# Shaping a nanobody against 3-hydroxybutyryl-CoA dehydrogenase

A single leucine on a helix of our target, bacterial 3-hydroxybutyryl-CoA dehydrogenase, is the resting place for the starting nanobody's CDR3 loop. Everything said here about structures and binding comes from computational prediction, not measurement.

Target: MRKTCVVANDKAGFIVNRILCPMMNEAAFLLEEGVACAEDIDNAMKLGASHVMGPLALCDLVGLDVELAVMEVLYREYGDPKYRPAPLLKKMVRAGKLGRKTKEGFFRYES

Starting binder: EVQLVESGGGLVQAGGSLRLSCVASGITISNDWLAWYRQPPGNERDWVATILGDLPVYADSVKGRFTVSRDNAKNTLYLQMNSLEPEDTATYYCWDLNSQIWGQGTLVTVSS

The two are predicted to dock like this:
Amino acid sequence: MRKTCVVANDKAGFIVNRILCPMMNEAAFLLEEGVACAEDIDNAMKLGASHVMGPLALCDLVGLDVELAVMEVLYREYGDPKYRPAPLLKKMVRAGKLGRKTKEGFFRYES
Amino acid sequence: EVQLVESGGGLVQAGGSLRLSCVASGITISNDWLAWYRQPPGNERDWVATILGDLPVYADSVKGRFTVSRDNAKNTLYLQMNSLEPEDTATYYCWDLNSQIWGQGTLVTVSS
């Protein structure tokens, strides 16, 4: 995922959170709005944009609690509505569906 | 190839402090997404903290008490734990997103 040459030092983490985290959050909006099911959203990005992993699977790998916390920080820091956490993301965290570590997030995982 | 080695755990009384270290090899931590997790006895691993660039992010249960930081020259991630409580008792792990590798863990026991 993070194979791209980035400019210098400690900035890679900042670039990732400003691009990948909003992308995962937007995928959650799409799912909530019924644009497609989770599998189709992820396949569209893998096939259409040559992504190695789809955004909802990536969110399950990162952890929905982590993603939510990052979006909350970005929203607070920048005050821009584009960083609003998706309501579905909040609901899933409250329900304890945190991704791979809980065996269920946007997808289900076996042990 | 990729290894993450945690250290600094131990037994501490409630209200005390510990500093954990995670030394990475096979990756450059400034180019990667690392996080601290913990696994209480008999329970699942819970996310604790991560640092993205210069932006630390914390689970609600540790905000104001724990501080995540890193030293890129030493390729080391740190977790400073203050005001420790018995519910902080767990094995603490360092995790890298890109490699999906976990460290072996370091045990923290907080006694009342």

Numbering runs sequentially along each chain, without an antibody scheme. That leucine is the target's Leu61, and the binder's Trp95, Leu97 and Gln100 lie against it. CDR2 covers the target's Val70 and Val73, while the binder's Trp33 meets Cys21 and Val62. Each mutant is made from, and compared with, the current lead, initially this starting binder.

## Glutamine 100 to glutamate

The predicted effect of this CDR3 edit on binding is an improvement. Glutamate keeps glutamine's shape and its packing on Leu61, and adds a salt bridge to the target's Arg100, which likely explains the gain. This mutant becomes the current lead.

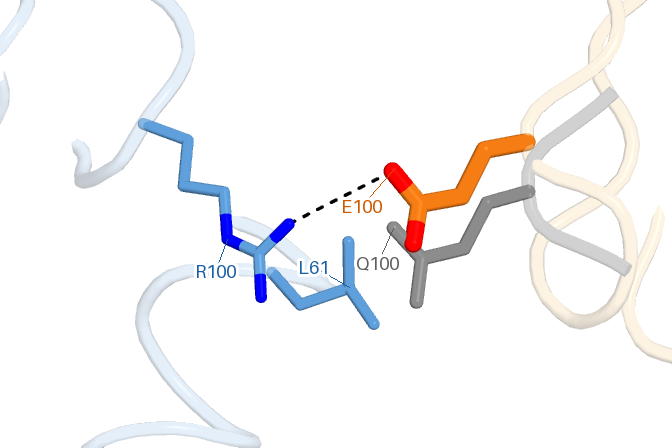
Glutamine 100 to glutamate beside Leu61 and Arg100, with the old side chain gray, the new one orange and target residues blue. The close-ups each come from a single predicted structure, whose polar contacts are dashed; some don't hold up in repeat predictions, and the text doesn't count them.

## Serine 30 to leucine, leucine 52 to tryptophan

These edits, in CDR1 and CDR2 respectively, presumably make the binder inferior to the current lead. Leu30 only grazes the target's Asn9, where serine packed. Trp52 keeps the target's Asn17 and Val70 and reaches Gly13, but loses a backbone hydrogen bond to Asn17. Either edit could be responsible.

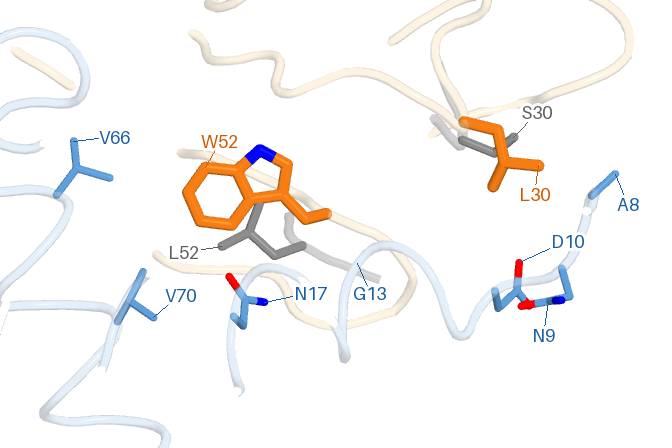
Serine 30 to leucine and leucine 52 to tryptophan, near the target's Asn9, Gly13, Asn17 and Val70.

## Leucine 52 to lysine, glycine 53 to glutamate

Following these CDR2 edits, the binder is expected to bind far less tightly. No reliable pose emerges, so new contacts cannot be read. Placing charges where leucine met the target's Asn17 and Val70, and glycine skirted Phe14, may be costly.

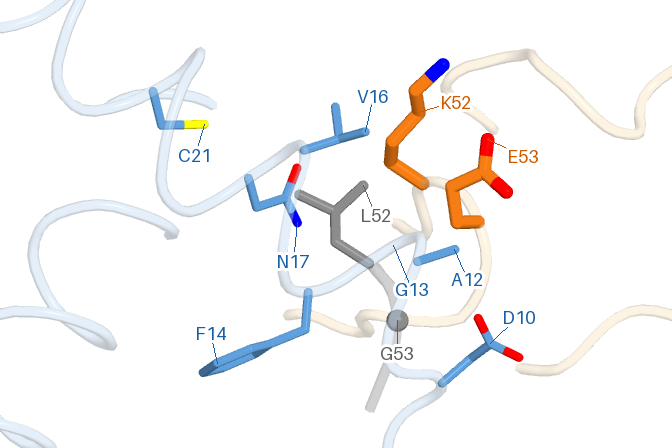
Leucine 52 to lysine and glycine 53 to glutamate, with the target's Gly13, Phe14 and Asn17.

## Asparagine 31 to arginine

Judged against the current lead, this CDR1 edit has a neutral predicted effect. Both side chains merely brush the target's Asn9 and Ala12, suggesting a peripheral position. We keep asparagine.

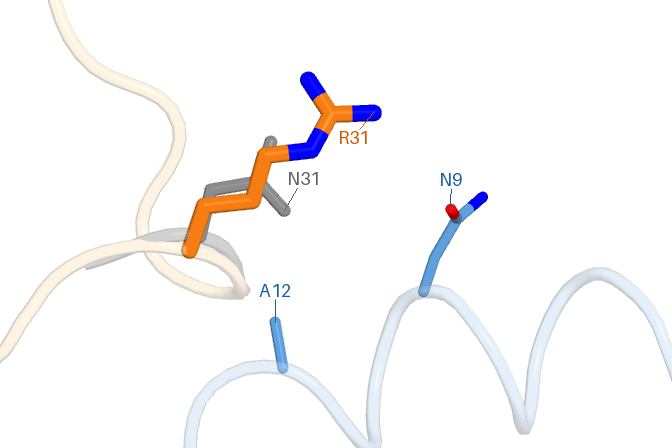
Asparagine 31 to arginine beside the target's Asn9 and Ala12.

## Leucine 52 to valine, glutamate 100 to histidine

This pair presumably makes a far inferior binder. The modelled placement is uncertain. Valine has less reach toward the target's Val70, and histidine lacks the negative charge that paired with Arg100, but their costs cannot be separated.

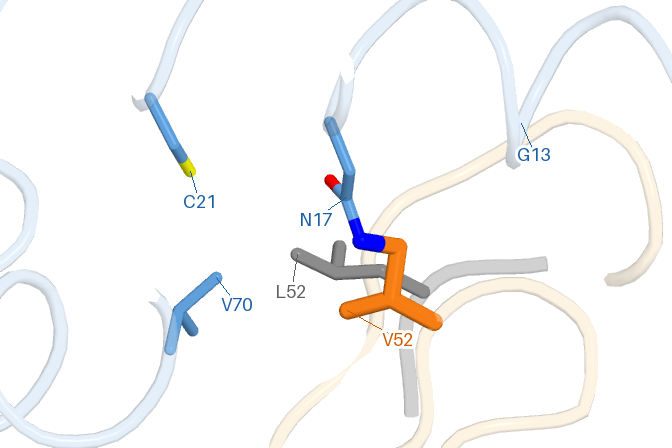
Leucine 52 to valine, with the target's Asn17, Cys21 and Val70.

## Tyrosine 58 to arginine, asparagine 98 to glutamine

With these edits, the binder is predicted to bind more tightly. In CDR2, Tyr58 grazed the target's Ala69, while arginine makes no lasting contact. Neither residue at CDR3 position 98 makes one either. The binder's Trp33 trades the target's Val16 for Asn17, but the contacts do not clearly explain the gain. Both edits enter the current lead.

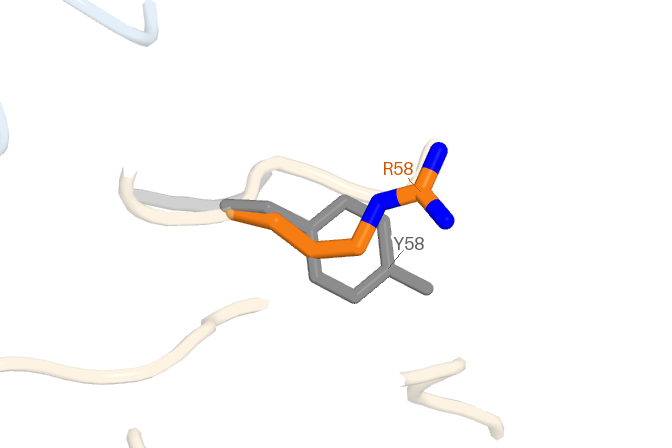
Tyrosine 58 to arginine, with no target residue near enough to draw.

## Isoleucine 29 to alanine

The computed effect of this CDR1 edit is a reduction in binding. Neither residue steadily touches the target, so any explanation is indirect: perhaps isoleucine's bulk supports the loop.

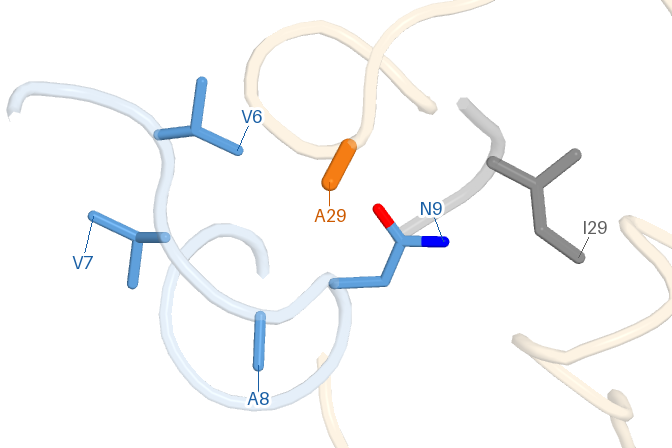
Isoleucine 29 to alanine near the target's Val6 to Asn9, with the old binder overlaid on the new pose.

## Leucine 97 to tyrosine

This CDR3 edit presumably leaves the binder far inferior to the current lead. Leucine packs against the target's Leu61 and Val62, whereas tyrosine retains only Val62. A large, flat ring apparently fits this aliphatic patch poorly.

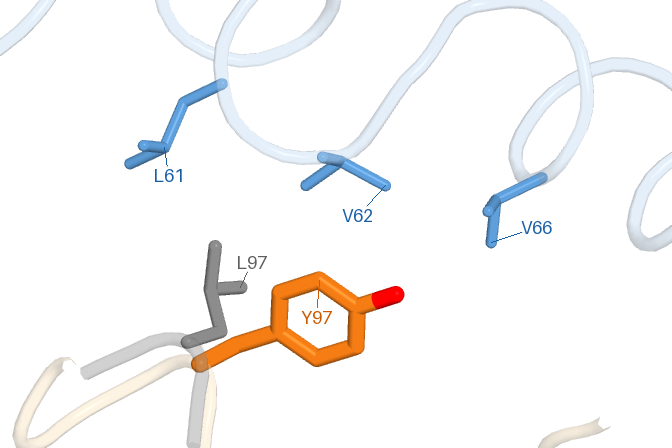
Leucine 97 to tyrosine beside the target's Leu61, Val62 and Val66.

## Glycine 53 to glutamate

Following this CDR2 edit, now made alone, the binder is expected to bind less tightly. Glycine brushed the target's Phe14, while glutamate packs on Gly13 and Phe14 and hydrogen-bonds to the Phe14 backbone. The binder's Trp33 loses Asn17 and gains Val66. Added contacts need not help, perhaps because the loop relies on glycine's flexibility.

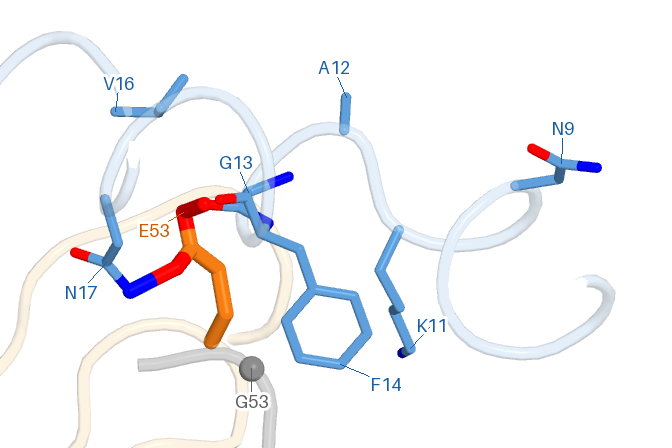
Glycine 53 to glutamate, with the target's Gly13, Phe14 and Asn17.

## Glycine 53 to proline, leucine 55 to phenylalanine

Together, these CDR2 edits reduce predicted binding. The pose shifts, and Pro53 has no lasting target contact. Leu55 lay on the target's Val73 and Glu77, whereas Phe55 meets Val70, Val73 and Leu74. Proline's rigidity or the ring's bulk could be the cause.

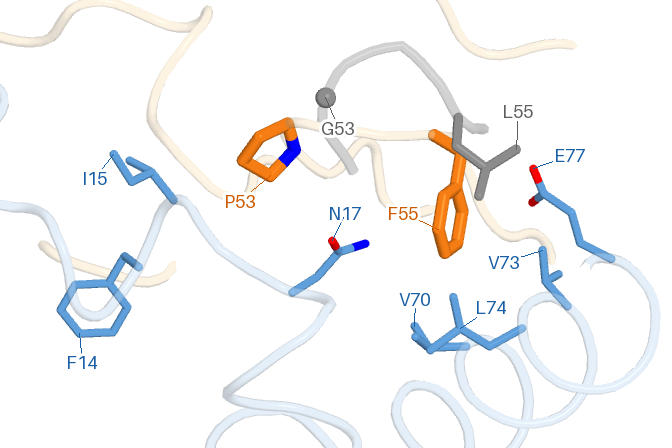
Glycine 53 to proline and leucine 55 to phenylalanine, with the target's Phe14, Val70, Val73, Leu74 and Glu77.

## Isoleucine 51 to leucine

This CDR2 edit presumably puts the binder on par with the current lead. Isoleucine had no steady target contact and leucine only grazes Asn17, so a similar hydrophobic residue seems tolerated. We retain isoleucine.

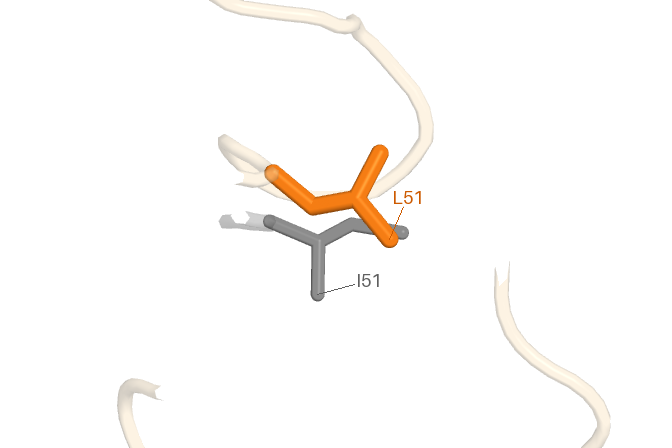
Isoleucine 51 to leucine, with no target residue within drawing range.

## Aspartate 54 to glutamine, leucine 55 to phenylalanine

After these CDR2 edits, binding is predicted to be weaker. Phe55 keeps leucine's partners, the target's Val73 and Glu77. Gln54 gives up aspartate's negative charge and its faint contact with the target's Lys11. Both Phe55 mutants fare worse, but neither isolates that edit.

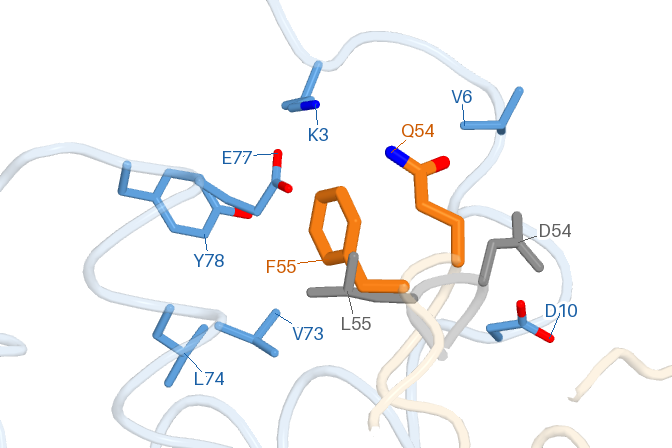
Aspartate 54 to glutamine and leucine 55 to phenylalanine, with the target's Asp10, Val73, Leu74 and Glu77.

## Glutamate 100 to glycine

The predicted effect of this CDR3 edit is a large reduction in binding. Both the packing on the target's Leu61 and the salt bridge to Arg100 disappear. Alongside the glutamine comparison, this suggests that the charge matters, and probably the side chain's length too.

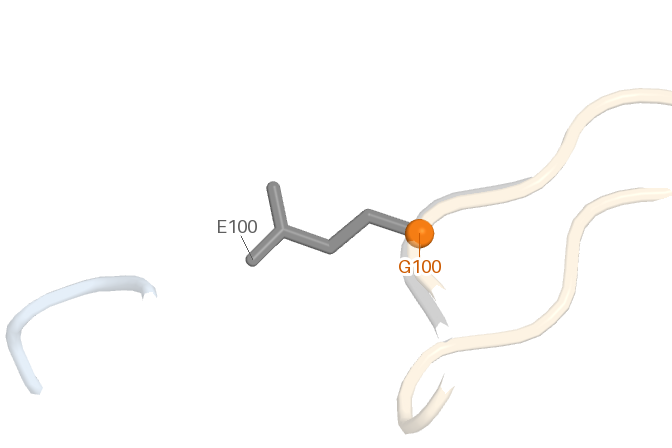
Glutamate 100 to glycine, with the old binder overlaid on the new pose and no target residue close enough to show.

## Valine 57 to leucine, leucine 97 to glutamate

These edits presumably make the binder far inferior, with no dependable pose. In CDR2, Val57 sat against the target's Ala69, Val70 and Val73, where leucine may be too large. Glu97 would bring charge to the hydrophobic Leu61 and Val62. Either could be disruptive.

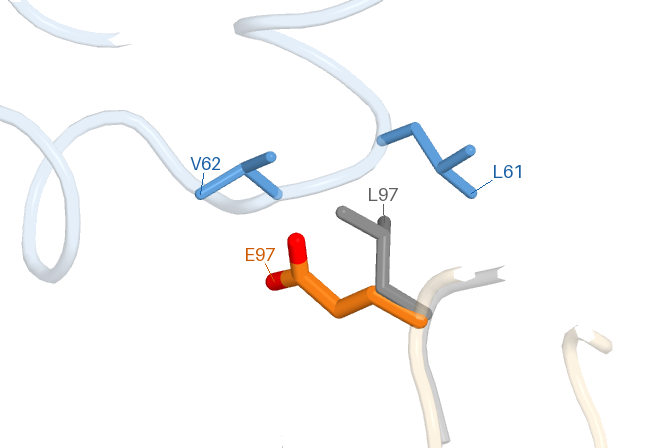
Leucine 97 to glutamate beside the target's Leu61 and Val62, with the mutant overlaid on the earlier pose.

## Serine 30 to aspartate

With this CDR1 edit, the binder is expected to bind less tightly. Serine brushes the target's Phe14 and aspartate brushes Gly13. Such slight contacts do not explain the loss.

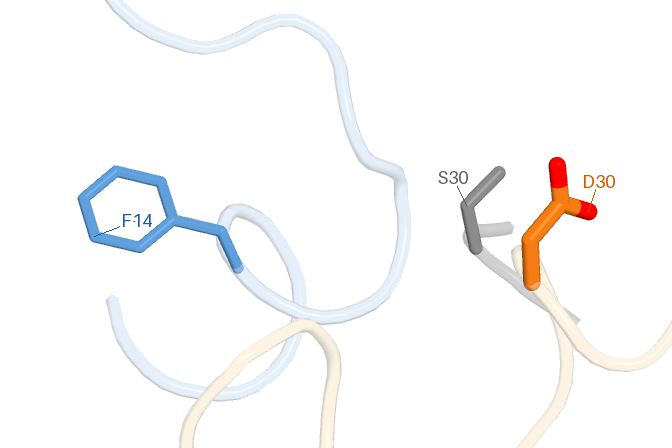
Serine 30 to aspartate near the target's Phe14.

## Leucine 52 to isoleucine

The computed effect of this CDR2 edit is weaker binding. Leucine spans the target's Asn17 and Leu74. Isoleucine keeps Asn17, adding a backbone hydrogen bond, but exchanges Leu74 for Gly13, and the binder's Trp33 loses Asn17. Branching nearer the backbone seems to redirect the packing unfavorably.

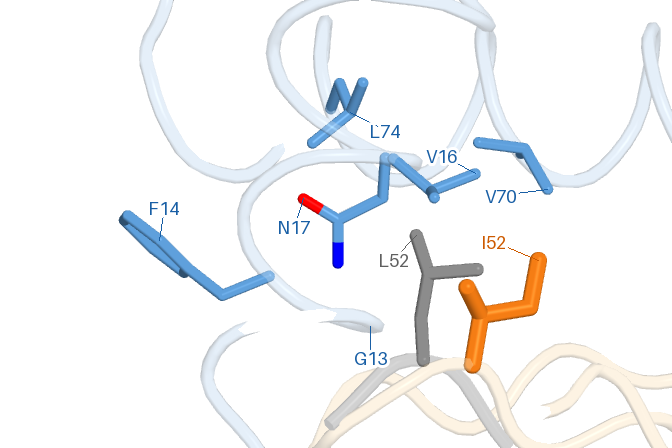
Leucine 52 to isoleucine, with the target's Gly13, Asn17, Val70 and Leu74.

## The resulting design

The best design carries glutamine 100 to glutamate, tyrosine 58 to arginine and asparagine 98 to glutamine. It is predicted to bind far better than the start, with moderate confidence in its interface.

Final binder: EVQLVESGGGLVQAGGSLRLSCVASGITISNDWLAWYRQPPGNERDWVATILGDLPVRADSVKGRFTVSRDNAKNTLYLQMNSLEPEDTATYYCWDLQSEIWGQGTLVTVSS

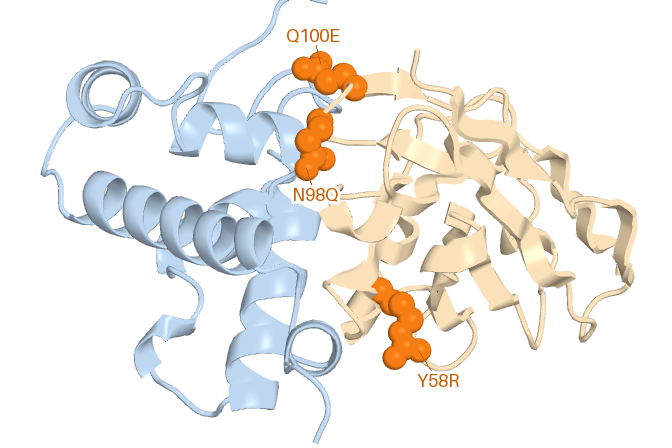
The final complex, with the target pale blue, the binder pale orange and side chains changed from the start as orange spheres.

## What this target wants

The predictions favor close-fitting hydrophobic side chains against the target's helices. On the binder, that means leucine at 97 against Leu61 and Val62, and leucine at 52 against Asn17 and Leu74. They also favor glutamate at 100, packing on Leu61 while pairing with the target's Arg100.

The binder's Leu55 and Val57 cover the helix around Val73, though neither was changed alone. Its Trp33, Trp47 and Trp95 supply aromatic packing and were never varied. Arg58 and Gln98 are favored as a pair, for unclear reasons.

The predictions favor keeping the binder's Ile29, Ser30 and Gly53 despite their sparse contacts, while positions 31 and 51 tolerate the edits tried. They argue against tyrosine at 97, isoleucine at 52, removing the side chain at 100 and, more tentatively, putting charges on the hydrophobic patches.